Side-chain preferences of a nanobody against the UPF0102 protein SACS_1235

The target, the UPF0102 protein SACS_1235 from Acetobacteraceae, is modelled with this sequence: MAYQAGKQAEDAAAEFLARQGYTPLARRLRTPCGEIDLLVANDEWLLAIEVKQRTTLSEARYALSPQQSQRLLRAFAFILETRPDWQRPNTRLDVLVIDKTGRIEQIEDALRLY

The starting binder is a nanobody (VHH): EVQLLESGGGEVQPGGSLRLSCAASGFTFSLKSMSWYRQAPGKQREWVSTIGSRGTAFYAESVKGRFTISRDNAKNTLYLQMSSLRAEDTAVYYCATHKGPDSPGGNLEDYYWGQGTLVTVKP

Predicted complex (target, then binder):
């Protein structure tokens, strides 16, 4: 599945997370196992963020296919193994859903790391 | 000076096996993730496998189940055990390590590379 969110959506996602106290570590972070749209951290958490743009927030809650989920989990596991400087006590993979009006919903723990 | 020297390539029949080695020097081997890449004639260099400093291994889908990456930190040596080889595995195989911790990804200029070892799987 090709990258779906535009630059404006990714900027909005990064700003939303920055207001919650997260520092951006990387955007459009490529790994051999897949790409992470946004990687952010505070002292306690490292979050991998998938940004989805949909007509409504309710439509987007079911946005990840099993194949997309597996690729994201592999990519995040790869990052955790190869960047010990980015490790935090807690990790989570979240989806940020942005509708056409710019409203954002964060779906926490959208995937479990295996 | 970082040096990576691959060996173990050669000619093999389909279904055969080879073991590649990469002798590493000039850096603290045990602290670095190590990778294998390959390049077939006329194609872009492609990722094959990575093993992290803690021993977790990752594989391209095309080689999963057939190739096994490993490392021996006491010998500063990276290995790739290749089995069930196919014609499409024919390539020059490169040992690689990322220059820094801050840019994981596919930019080839961010890696140190060996000279490569040729693997030929006869049709």
């Amino acid at each position: 599945m090709a990258y779906q969110a535009g630059k404006q959506a990714e900027d909005a996602a990064a700003e939303f997370l920055a207001r919650q106290g997260y520092t951006p570590l990387a955007r459009r972070l490529r790994t051999p196992c897949g790409e992470i749209d946004l990687l952010v951290a505070n002292d306690e958490w490292l979050l991998a963020i998938e940004v989805k743009q949909r007509t409504t927030l309710s439509e987007a809650r079911y946005a990840l296919s099993p194949q997309q989920s597996q690729r994201l989990l592999r990519a995040f596991a790869f990052i955790l193994e190869t960047r010990p400087d980015w490790q935090r006590p807690n990790t989570r993979l979240d989806v940020l859903v942005i509708d056409k009006t710019g409203r954002i919903e964060q779906i926490e723990d959208a995937l479990r790391l295996y | 000076e970082v040096q990576l020297l691959e060996s173990g390539g050669g000619e093999v029949q389909p279904g055969g096996s080879l073991r590649l080695s990469c002798a590493a020097s000039g850096f603290t081997f045990s602290l670095k993730s190590m990778s294998w890449y390959r390049q077939a004639p006329g194609k872009q260099r492609e990722w094959v496998s990575t093993i992290g400093s803690r021993g977790t291994a990752f594989y391209a889908e095309s080689v999963k189940g057939r190739f096994t990456i490993s490392r021996d930190n006491a010998k500063n040596t990276l290995y790739l055990q290749m089995s069930s080889l196919r014609a499409e595995d024919t390539a020059v195989y490169y040992c690689a390590t990322h220059k820094g911790p801050d840019s994981p990804g596919g930019n080839l200029e961010d890696y140190y590379w060996g000279q490569g070892t040729l693997v030929t799987v006869k049709p």

The site centres on a helical stretch of the target from Arg74 to Thr82, the loop that follows from Arg83, and a neighbouring strand and loop from Leu29 to Cys33. In the starting complex the binder's CDR2 lies along the helix, CDR1 touches its end, and CDR3 reaches the following loop, while framework Trp47 rests against target Pro32 and Cys33. Numbering runs sequentially along each chain and follows no antibody scheme.

Nothing here has been measured, and all structures and effects on binding are computed. Each mutant carries swaps in the binder and is compared with the parent sequence, meaning the best design up to that point.

1. With leucine in place of Pro101 and alanine in place of Asp102, computed binding goes down. In the parent's CDR3, Pro101 grazes target Arg83 and Asp85, and the backbone of Asp102 hydrogen-bonds to that arginine. The mutant cannot be placed reliably on the target, but losing the rigid proline may loosen the loop.

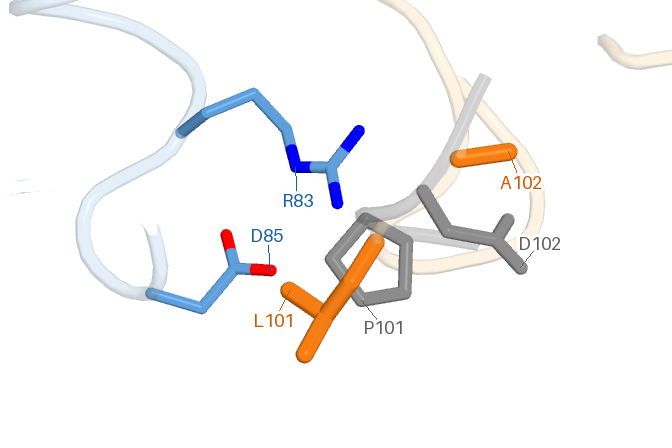
Leucine in place of Pro101 and alanine in place of Asp102 near target Arg83 and Asp85, with old side chains gray, new ones orange and target residues blue. Only one of the repeated predictions is pictured each time, with dashes for its possible hydrogen bonds; the discussion ignores those that don't recur across predictions.

2. A mutant with aspartate in place of Ser33, asparagine in place of Gly52 and histidine in place of Phe58 is predicted to bind far worse. Phe58 ordinarily fills a largely nonpolar patch formed by target Cys33, Ala77, Phe78 and Glu81, while Ser33 meets target Thr82 and Gly52 skims target Glu81. The new contacts are uncertain. Histidine may be too polar for the patch, although either accompanying swap could also be costly.

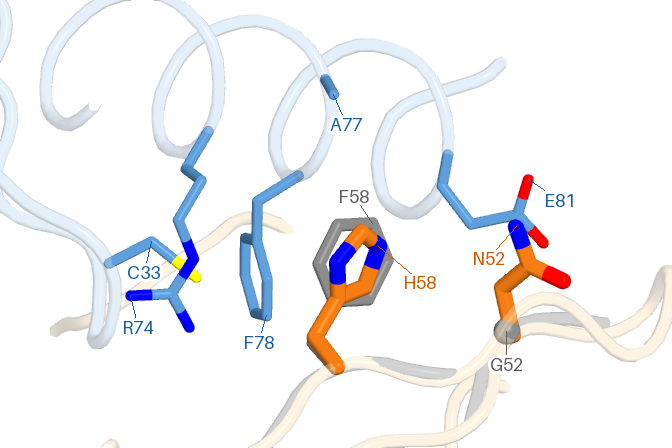
Histidine in place of Phe58 and asparagine in place of Gly52, overlaid on the parent's pose beside target Cys33, Phe78 and Glu81.

3. Threonine in place of both Asp102 and Ser103 gives what is expected to be a weaker binder. Both original residues adjoin target Arg83, the first through a backbone hydrogen bond and the second only lightly. No dependable arrangement emerges, though adjacent branched side chains could restrict the shape of CDR3.

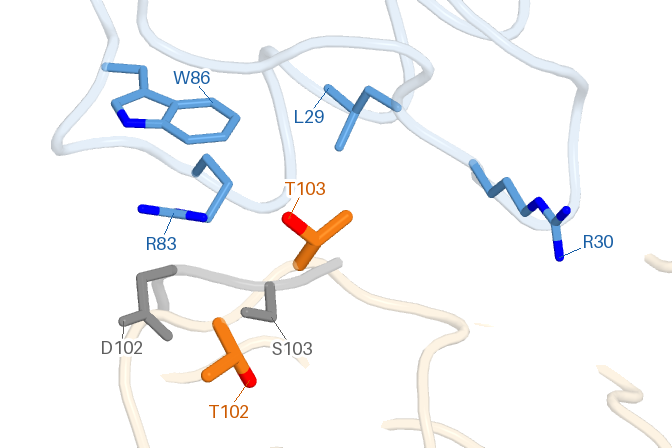
Threonine in place of Asp102 and Ser103, with target Leu29, Arg30, Arg83 and Trp86.

4. Asparagine in place of Tyr59, together with glycine in place of Asp102, sends computed binding sharply down. Both parent residues hydrogen-bond through their backbones, to target Arg74 and Arg83 respectively. Such bonds could in principle survive a swap, and with the mutant's position unresolved, the contacts do not explain the loss.

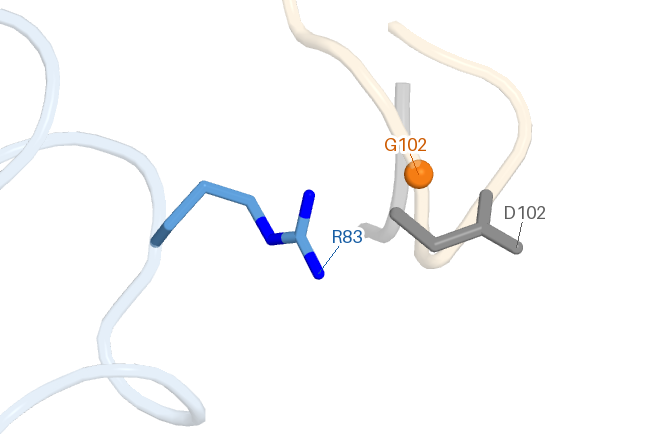
Glycine in place of Asp102, beside target Arg83.

5. The mutant carrying tyrosine in place of Phe58, isoleucine in place of Asp102 and arginine in place of Gly106 is far inferior by the score. Its geometry is uncertain. Tyrosine may force a hydroxyl into the patch around target Phe78, and arginine adds positive charge where Gly106 brushes target Arg30. The bond from binder position 102 to target Arg83 may also suffer.

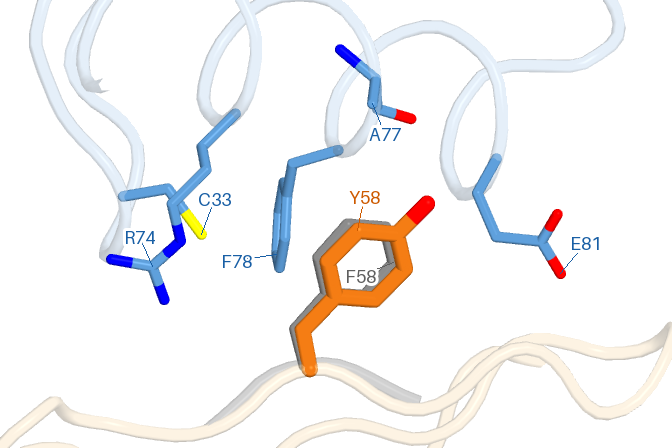
Tyrosine in place of Phe58, overlaid on the parent's pose among target Cys33, Ala77, Phe78 and Glu81.

6. With histidine in place of Arg54 and tryptophan in place of Tyr59, the nanobody is predicted to bind more weakly. Arg54 lies against target Glu81, forms a salt bridge and a backbone hydrogen bond with it, and also bonds to the backbone of target Leu80. The new contacts cannot be assigned, but a shorter, mostly neutral histidine probably cannot keep the salt bridge. Tryptophan might separately disturb the backbone bond to target Arg74.

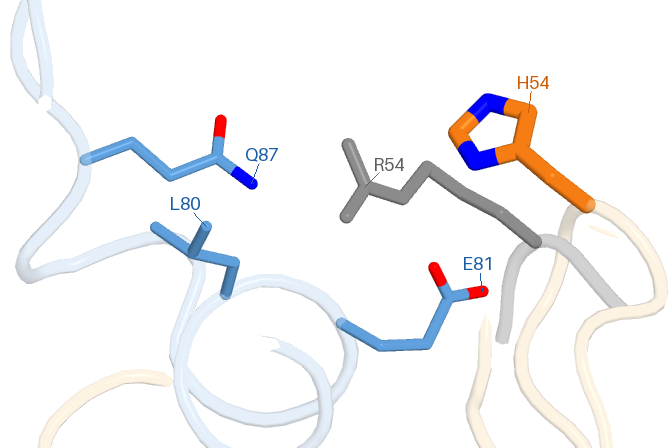
Histidine in place of Arg54, with target Leu80, Glu81 and Gln87.

7. Computed binding falls steeply with threonine in place of Asp102 and leucine in place of Pro104. In the parent these positions hold CDR3 against target Arg83 and Trp86 respectively. The mutant has no trustworthy placement, and changing both together may unsettle the loop.

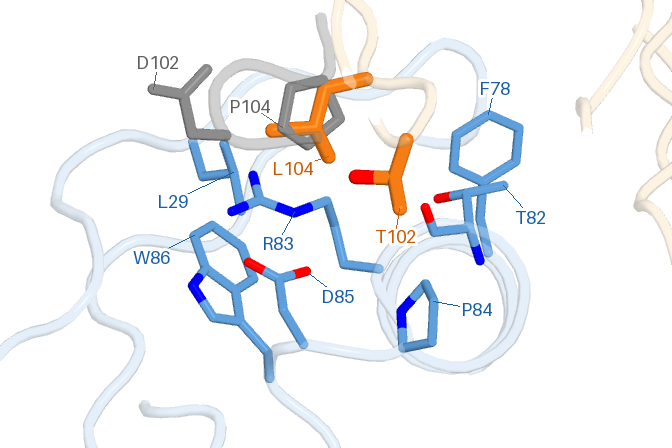
Leucine in place of Pro104 and threonine in place of Asp102, near target Leu29, Arg83 and Trp86.

8. Alanine in place of Ser33 and leucine in place of Pro101 yield a mutant predicted to bind worse. The swaps remove a hydroxyl beside target Thr82 and a backbone constraint near target Arg83, leaving the docking unclear. The leucine is shared with mutant 1, which casts suspicion on it without isolating its effect.

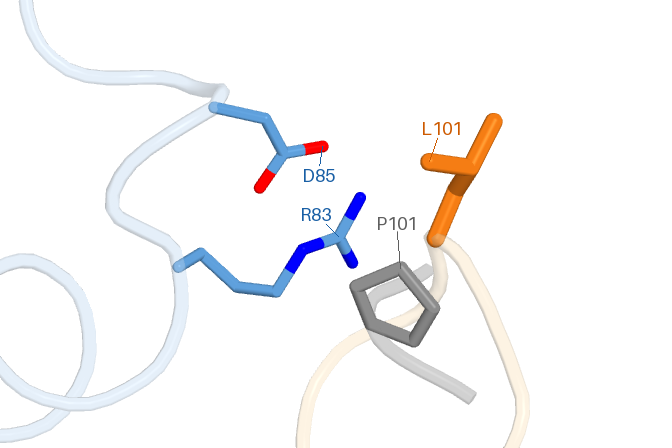
Leucine in place of Pro101, beside target Arg83 and Asp85.

9. A much weaker binder is expected from leucine in place of Thr50, lysine in place of Gly52 and glutamate in place of Pro101. Thr50 sits against target Phe78 and Gly52 lies close to target Glu81, so larger residues may crowd the helix. The new glutamate could also repel target Asp85. No reliable structure is available to distinguish these possibilities.

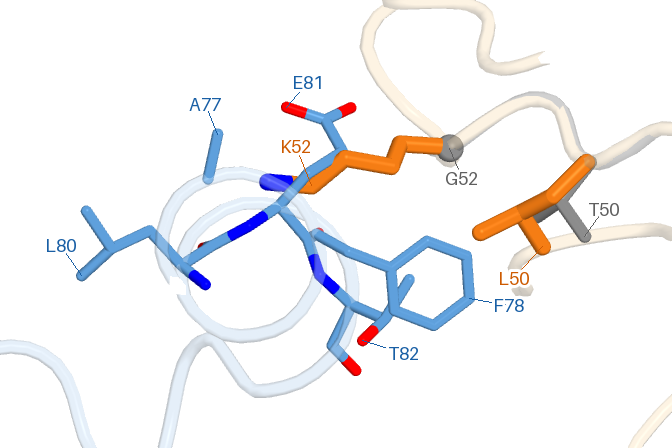
Leucine in place of Thr50 and lysine in place of Gly52, overlaid on the parent's pose near target Phe78 and Glu81.

10. Tyrosine in place of Gly52, asparagine in place of Arg54 and glutamate in place of Pro101 make the design far inferior by the score. Asparagine cannot supply the salt bridge to target Glu81, and tyrosine adds a large ring beside that same residue. Although the mutant's orientation is undetermined, lost charge pairing and crowding are plausible causes, as is the altered loop near target Arg83.

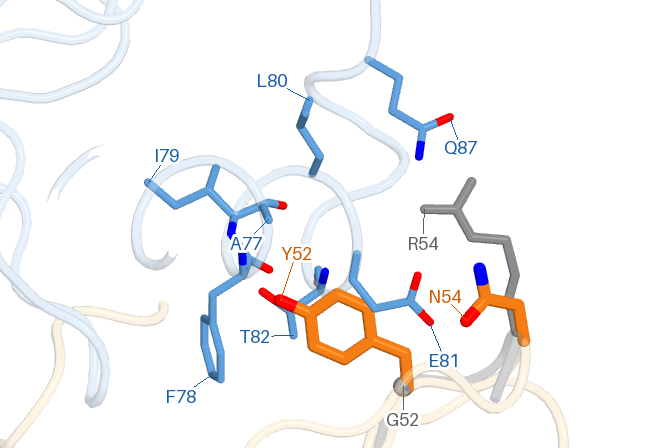
Tyrosine in place of Gly52 and asparagine in place of Arg54, overlaid on the parent's pose by target Leu80, Glu81 and Thr82.

11. The mutant with leucine in place of Arg54 and glutamine in place of Asp102 is predicted to bind much more weakly. It settles into no convincing complex. Leucine offers neither a charge for target Glu81 nor a side-chain donor for the backbone of target Leu80, and glutamine removes a negative charge near target Arg83, so electrostatic complementarity may decline in both loops.

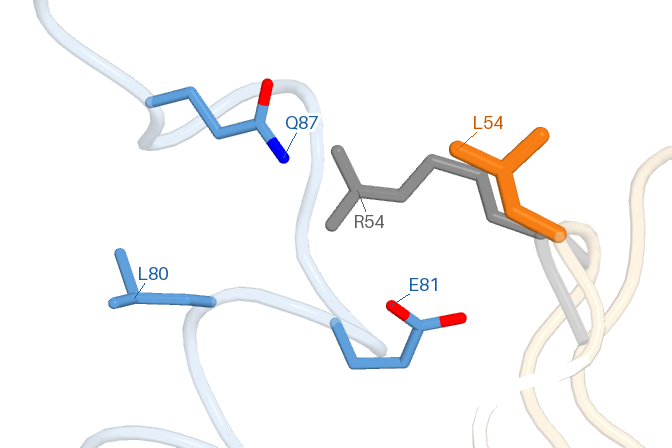
Leucine in place of Arg54, overlaid on the parent's pose with target Leu80, Glu81 and Gln87.

12. With tyrosine in place of Gly52, serine in place of Thr56 and isoleucine in place of Pro104, computed binding goes down markedly. The parent's Thr56 touches and hydrogen-bonds to target Glu81, and Pro104 leans on target Trp86. What replaces these contacts is unknown. The result again fits a shortage of room at binder position 52, though the other swaps may contribute.

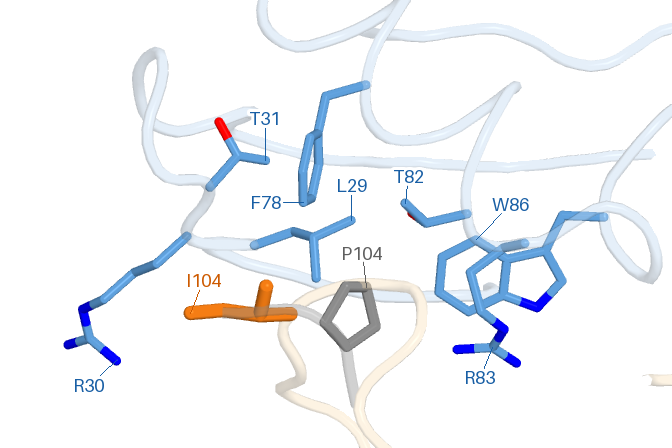
Isoleucine in place of Pro104, near target Leu29, Phe78, Arg83 and Trp86.

13. Lysine in place of Leu31 and isoleucine in place of Thr56 give a mutant predicted to bind better. Isoleucine gives up threonine's side-chain hydrogen bond to target Glu81 but keeps the backbone bond and the packing, perhaps covering the glutamate's aliphatic stem more fully. Binder position 31 has no lasting target contact before or after, and lysine may simply suit it better. Neither swap can be credited alone, and both enter the parent sequence.

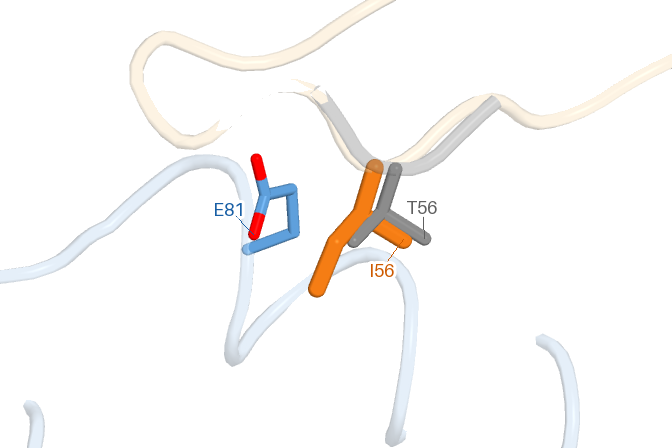
Isoleucine in place of Thr56, against target Glu81.

14. Asparagine in place of Ile56, combined with serine in place of Asp102, is inferior by the score. Asparagine restores a side-chain hydrogen bond to target Glu81 while retaining the other contacts there. Serine, however, only grazes target Arg83, whereas Asp102 in this parent bonds to it through the backbone and rests on target Thr82. The weakened CDR3 contact may outweigh the added bond, or that bond may be worth little in competition with water.

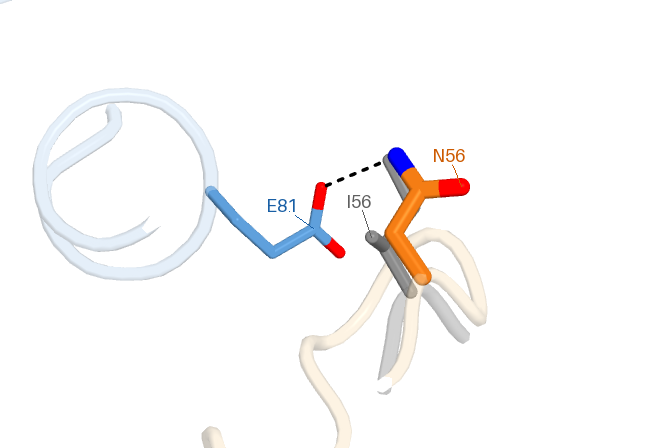
Asparagine in place of Ile56, against target Glu81.

15. With leucine in place of Ser33, isoleucine in place of Phe58 and tyrosine in place of Ser103, the design is expected to be a far weaker binder. The serines make only glancing contact with target Thr82 and Arg83 respectively, while Phe58 still fills the patch around target Phe78. The mutant's fit cannot be established, but a branched side chain may substitute poorly for the flat ring, and the other swaps add considerable bulk.

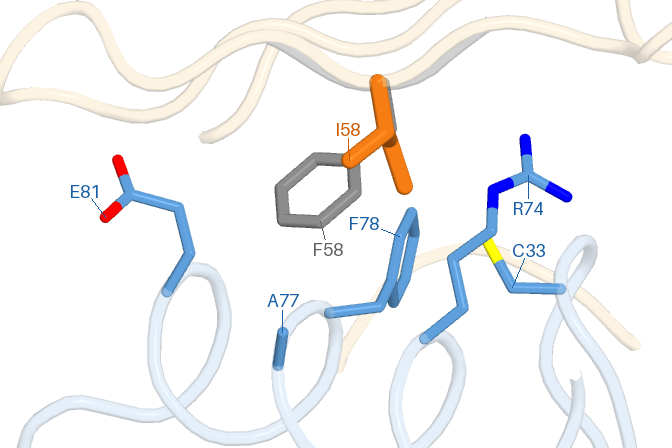
Isoleucine in place of Phe58, overlaid on the parent's pose among target Cys33, Ala77, Phe78 and Glu81.

16. Glutamate in place of His98 and leucine in place of Pro104 bring computed binding up. In this parent Pro104 touches target Leu29, Thr31, Phe78, Ile79 and Arg83, whereas leucine lies against target Leu29 and Trp86. Binder position 98 makes no persistent contact in either form, so the contacts do not readily explain the gain. The same leucine appears in mutant 7, which suggests that the accompanying residues matter. Both swaps are carried into the parent sequence.

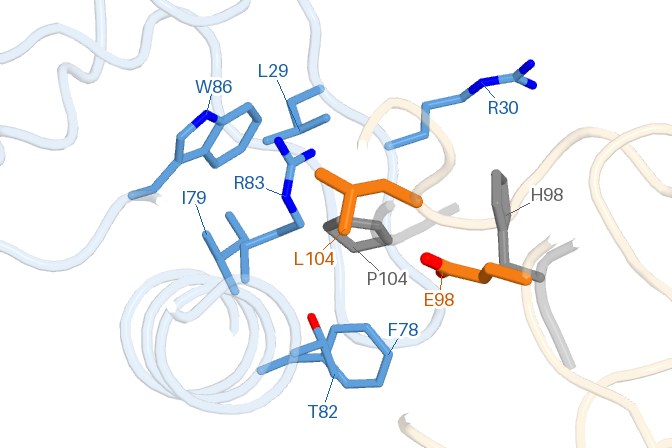
Leucine in place of Pro104 and glutamate in place of His98, with target Leu29, Arg30, Arg83 and Trp86.

17. A mutant with phenylalanine in place of Ser33, tryptophan in place of Arg54 and serine in place of Asp102 is predicted to bind far worse. Its contacts are unresolved, but tryptophan cannot form the salt bridge to target Glu81, and phenylalanine may be too large where serine meets target Thr82. Asp102 only brushes target Arg83 in this parent, so little direct contact is at stake there.

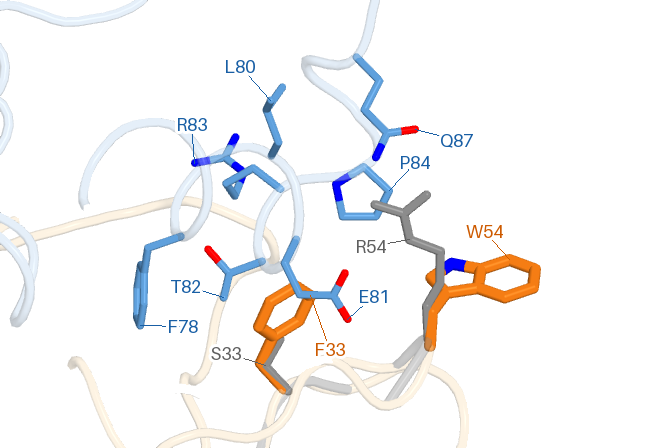
Tryptophan in place of Arg54 and phenylalanine in place of Ser33, overlaid on the parent's pose by target Leu80, Glu81 and Thr82.

18. With asparagine in place of Ser33, arginine in place of Gly55 and threonine in place of Leu104, the nanobody is predicted to bind more tightly. Asn33 stays against target Thr82 and adds a hydrogen bond to its backbone. Thr104 keeps the contact with target Leu29 and trades packing on target Trp86 for a hydrogen bond to the backbone of target Arg30. Arg55, like the glycine before it, hardly reaches target Glu81. The new bonds are a plausible source of the gain, and all three swaps join the parent sequence.

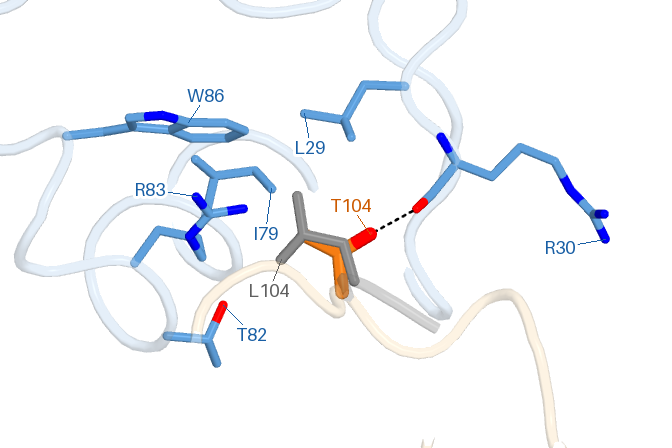
Threonine in place of Leu104, near target Leu29, Arg30 and Trp86.

19. Aspartate in place of Ser53 and threonine in place of Arg54 drive computed binding far down. The backbone hydrogen bond from Ser53 to target Glu81 gives way to a close approach of like charges. Thr54 still hydrogen-bonds to that glutamate, but the salt bridge and the bond to the backbone of target Leu80 disappear. Attraction has probably turned into repulsion, and the parent sequence is kept.

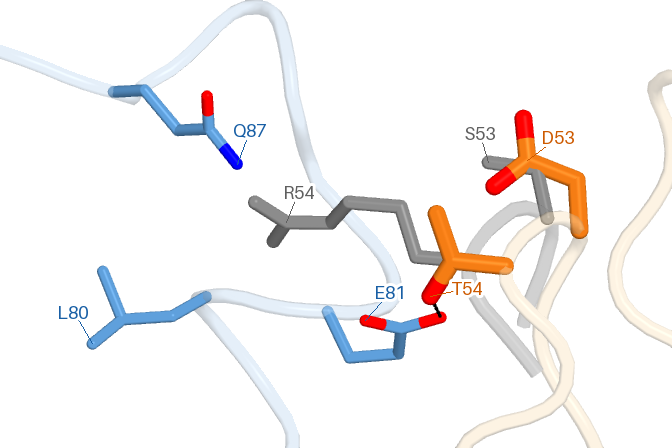
Threonine in place of Arg54 and aspartate in place of Ser53, with target Leu80, Glu81 and Gln87.

The best design overall is mutant 18, which differs from the start by Lys31, Asn33, Arg55, Ile56, Glu98 and Thr104. It is predicted to bind far better than the starting nanobody, and its interface is modelled with moderate confidence.

Its sequence is: EVQLLESGGGEVQPGGSLRLSCAASGFTFSKKNMSWYRQAPGKQREWVSTIGSRRIAFYAESVKGRFTISRDNAKNTLYLQMSSLRAEDTAVYYCATEKGPDSTGGNLEDYYWGQGTLVTVKP

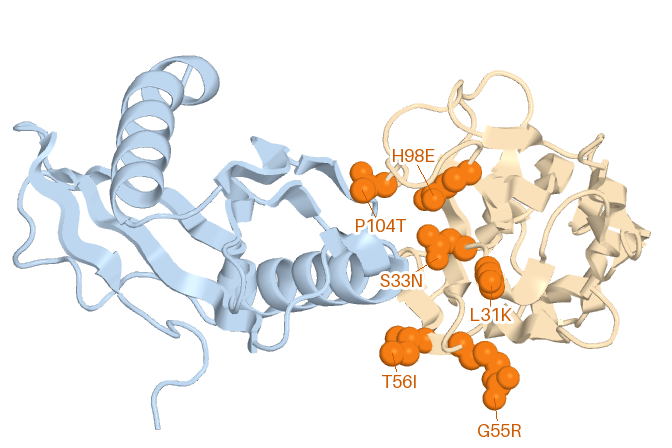
The whole final complex, with the target pale blue, the binder pale orange and side chains that differ from the start shown as orange spheres.

The predictions favor a binder whose CDR2 complements the target helix in both charge and shape, although swaps made in groups leave each single preference an inference. Binder Arg54 supplies a long, positive partner for target Glu81, supported by the backbone of Ser53 and the nonpolar side chain of Ile56. Binder Phe58, Thr50 and Trp47 cover the surface around target Pro32, Cys33, Ala77 and Phe78, while the backbones of Tyr59 and Pro101 hold target Arg74 and Arg83. At binder positions 33 and 104, the favored residues are compact polar ones, asparagine and threonine, which both pack and hydrogen-bond to the target's backbone.

The predictions argue against removing the binder's Arg54, putting an acid next to target Glu81, or exchanging the plain aromatic ring of binder Phe58. They also disfavor combinations that enlarge binder Gly52, put a bulky hydrophobic residue at position 33, or replace Tyr59, Pro101 or Asp102, even where the visible contact runs only through the backbone.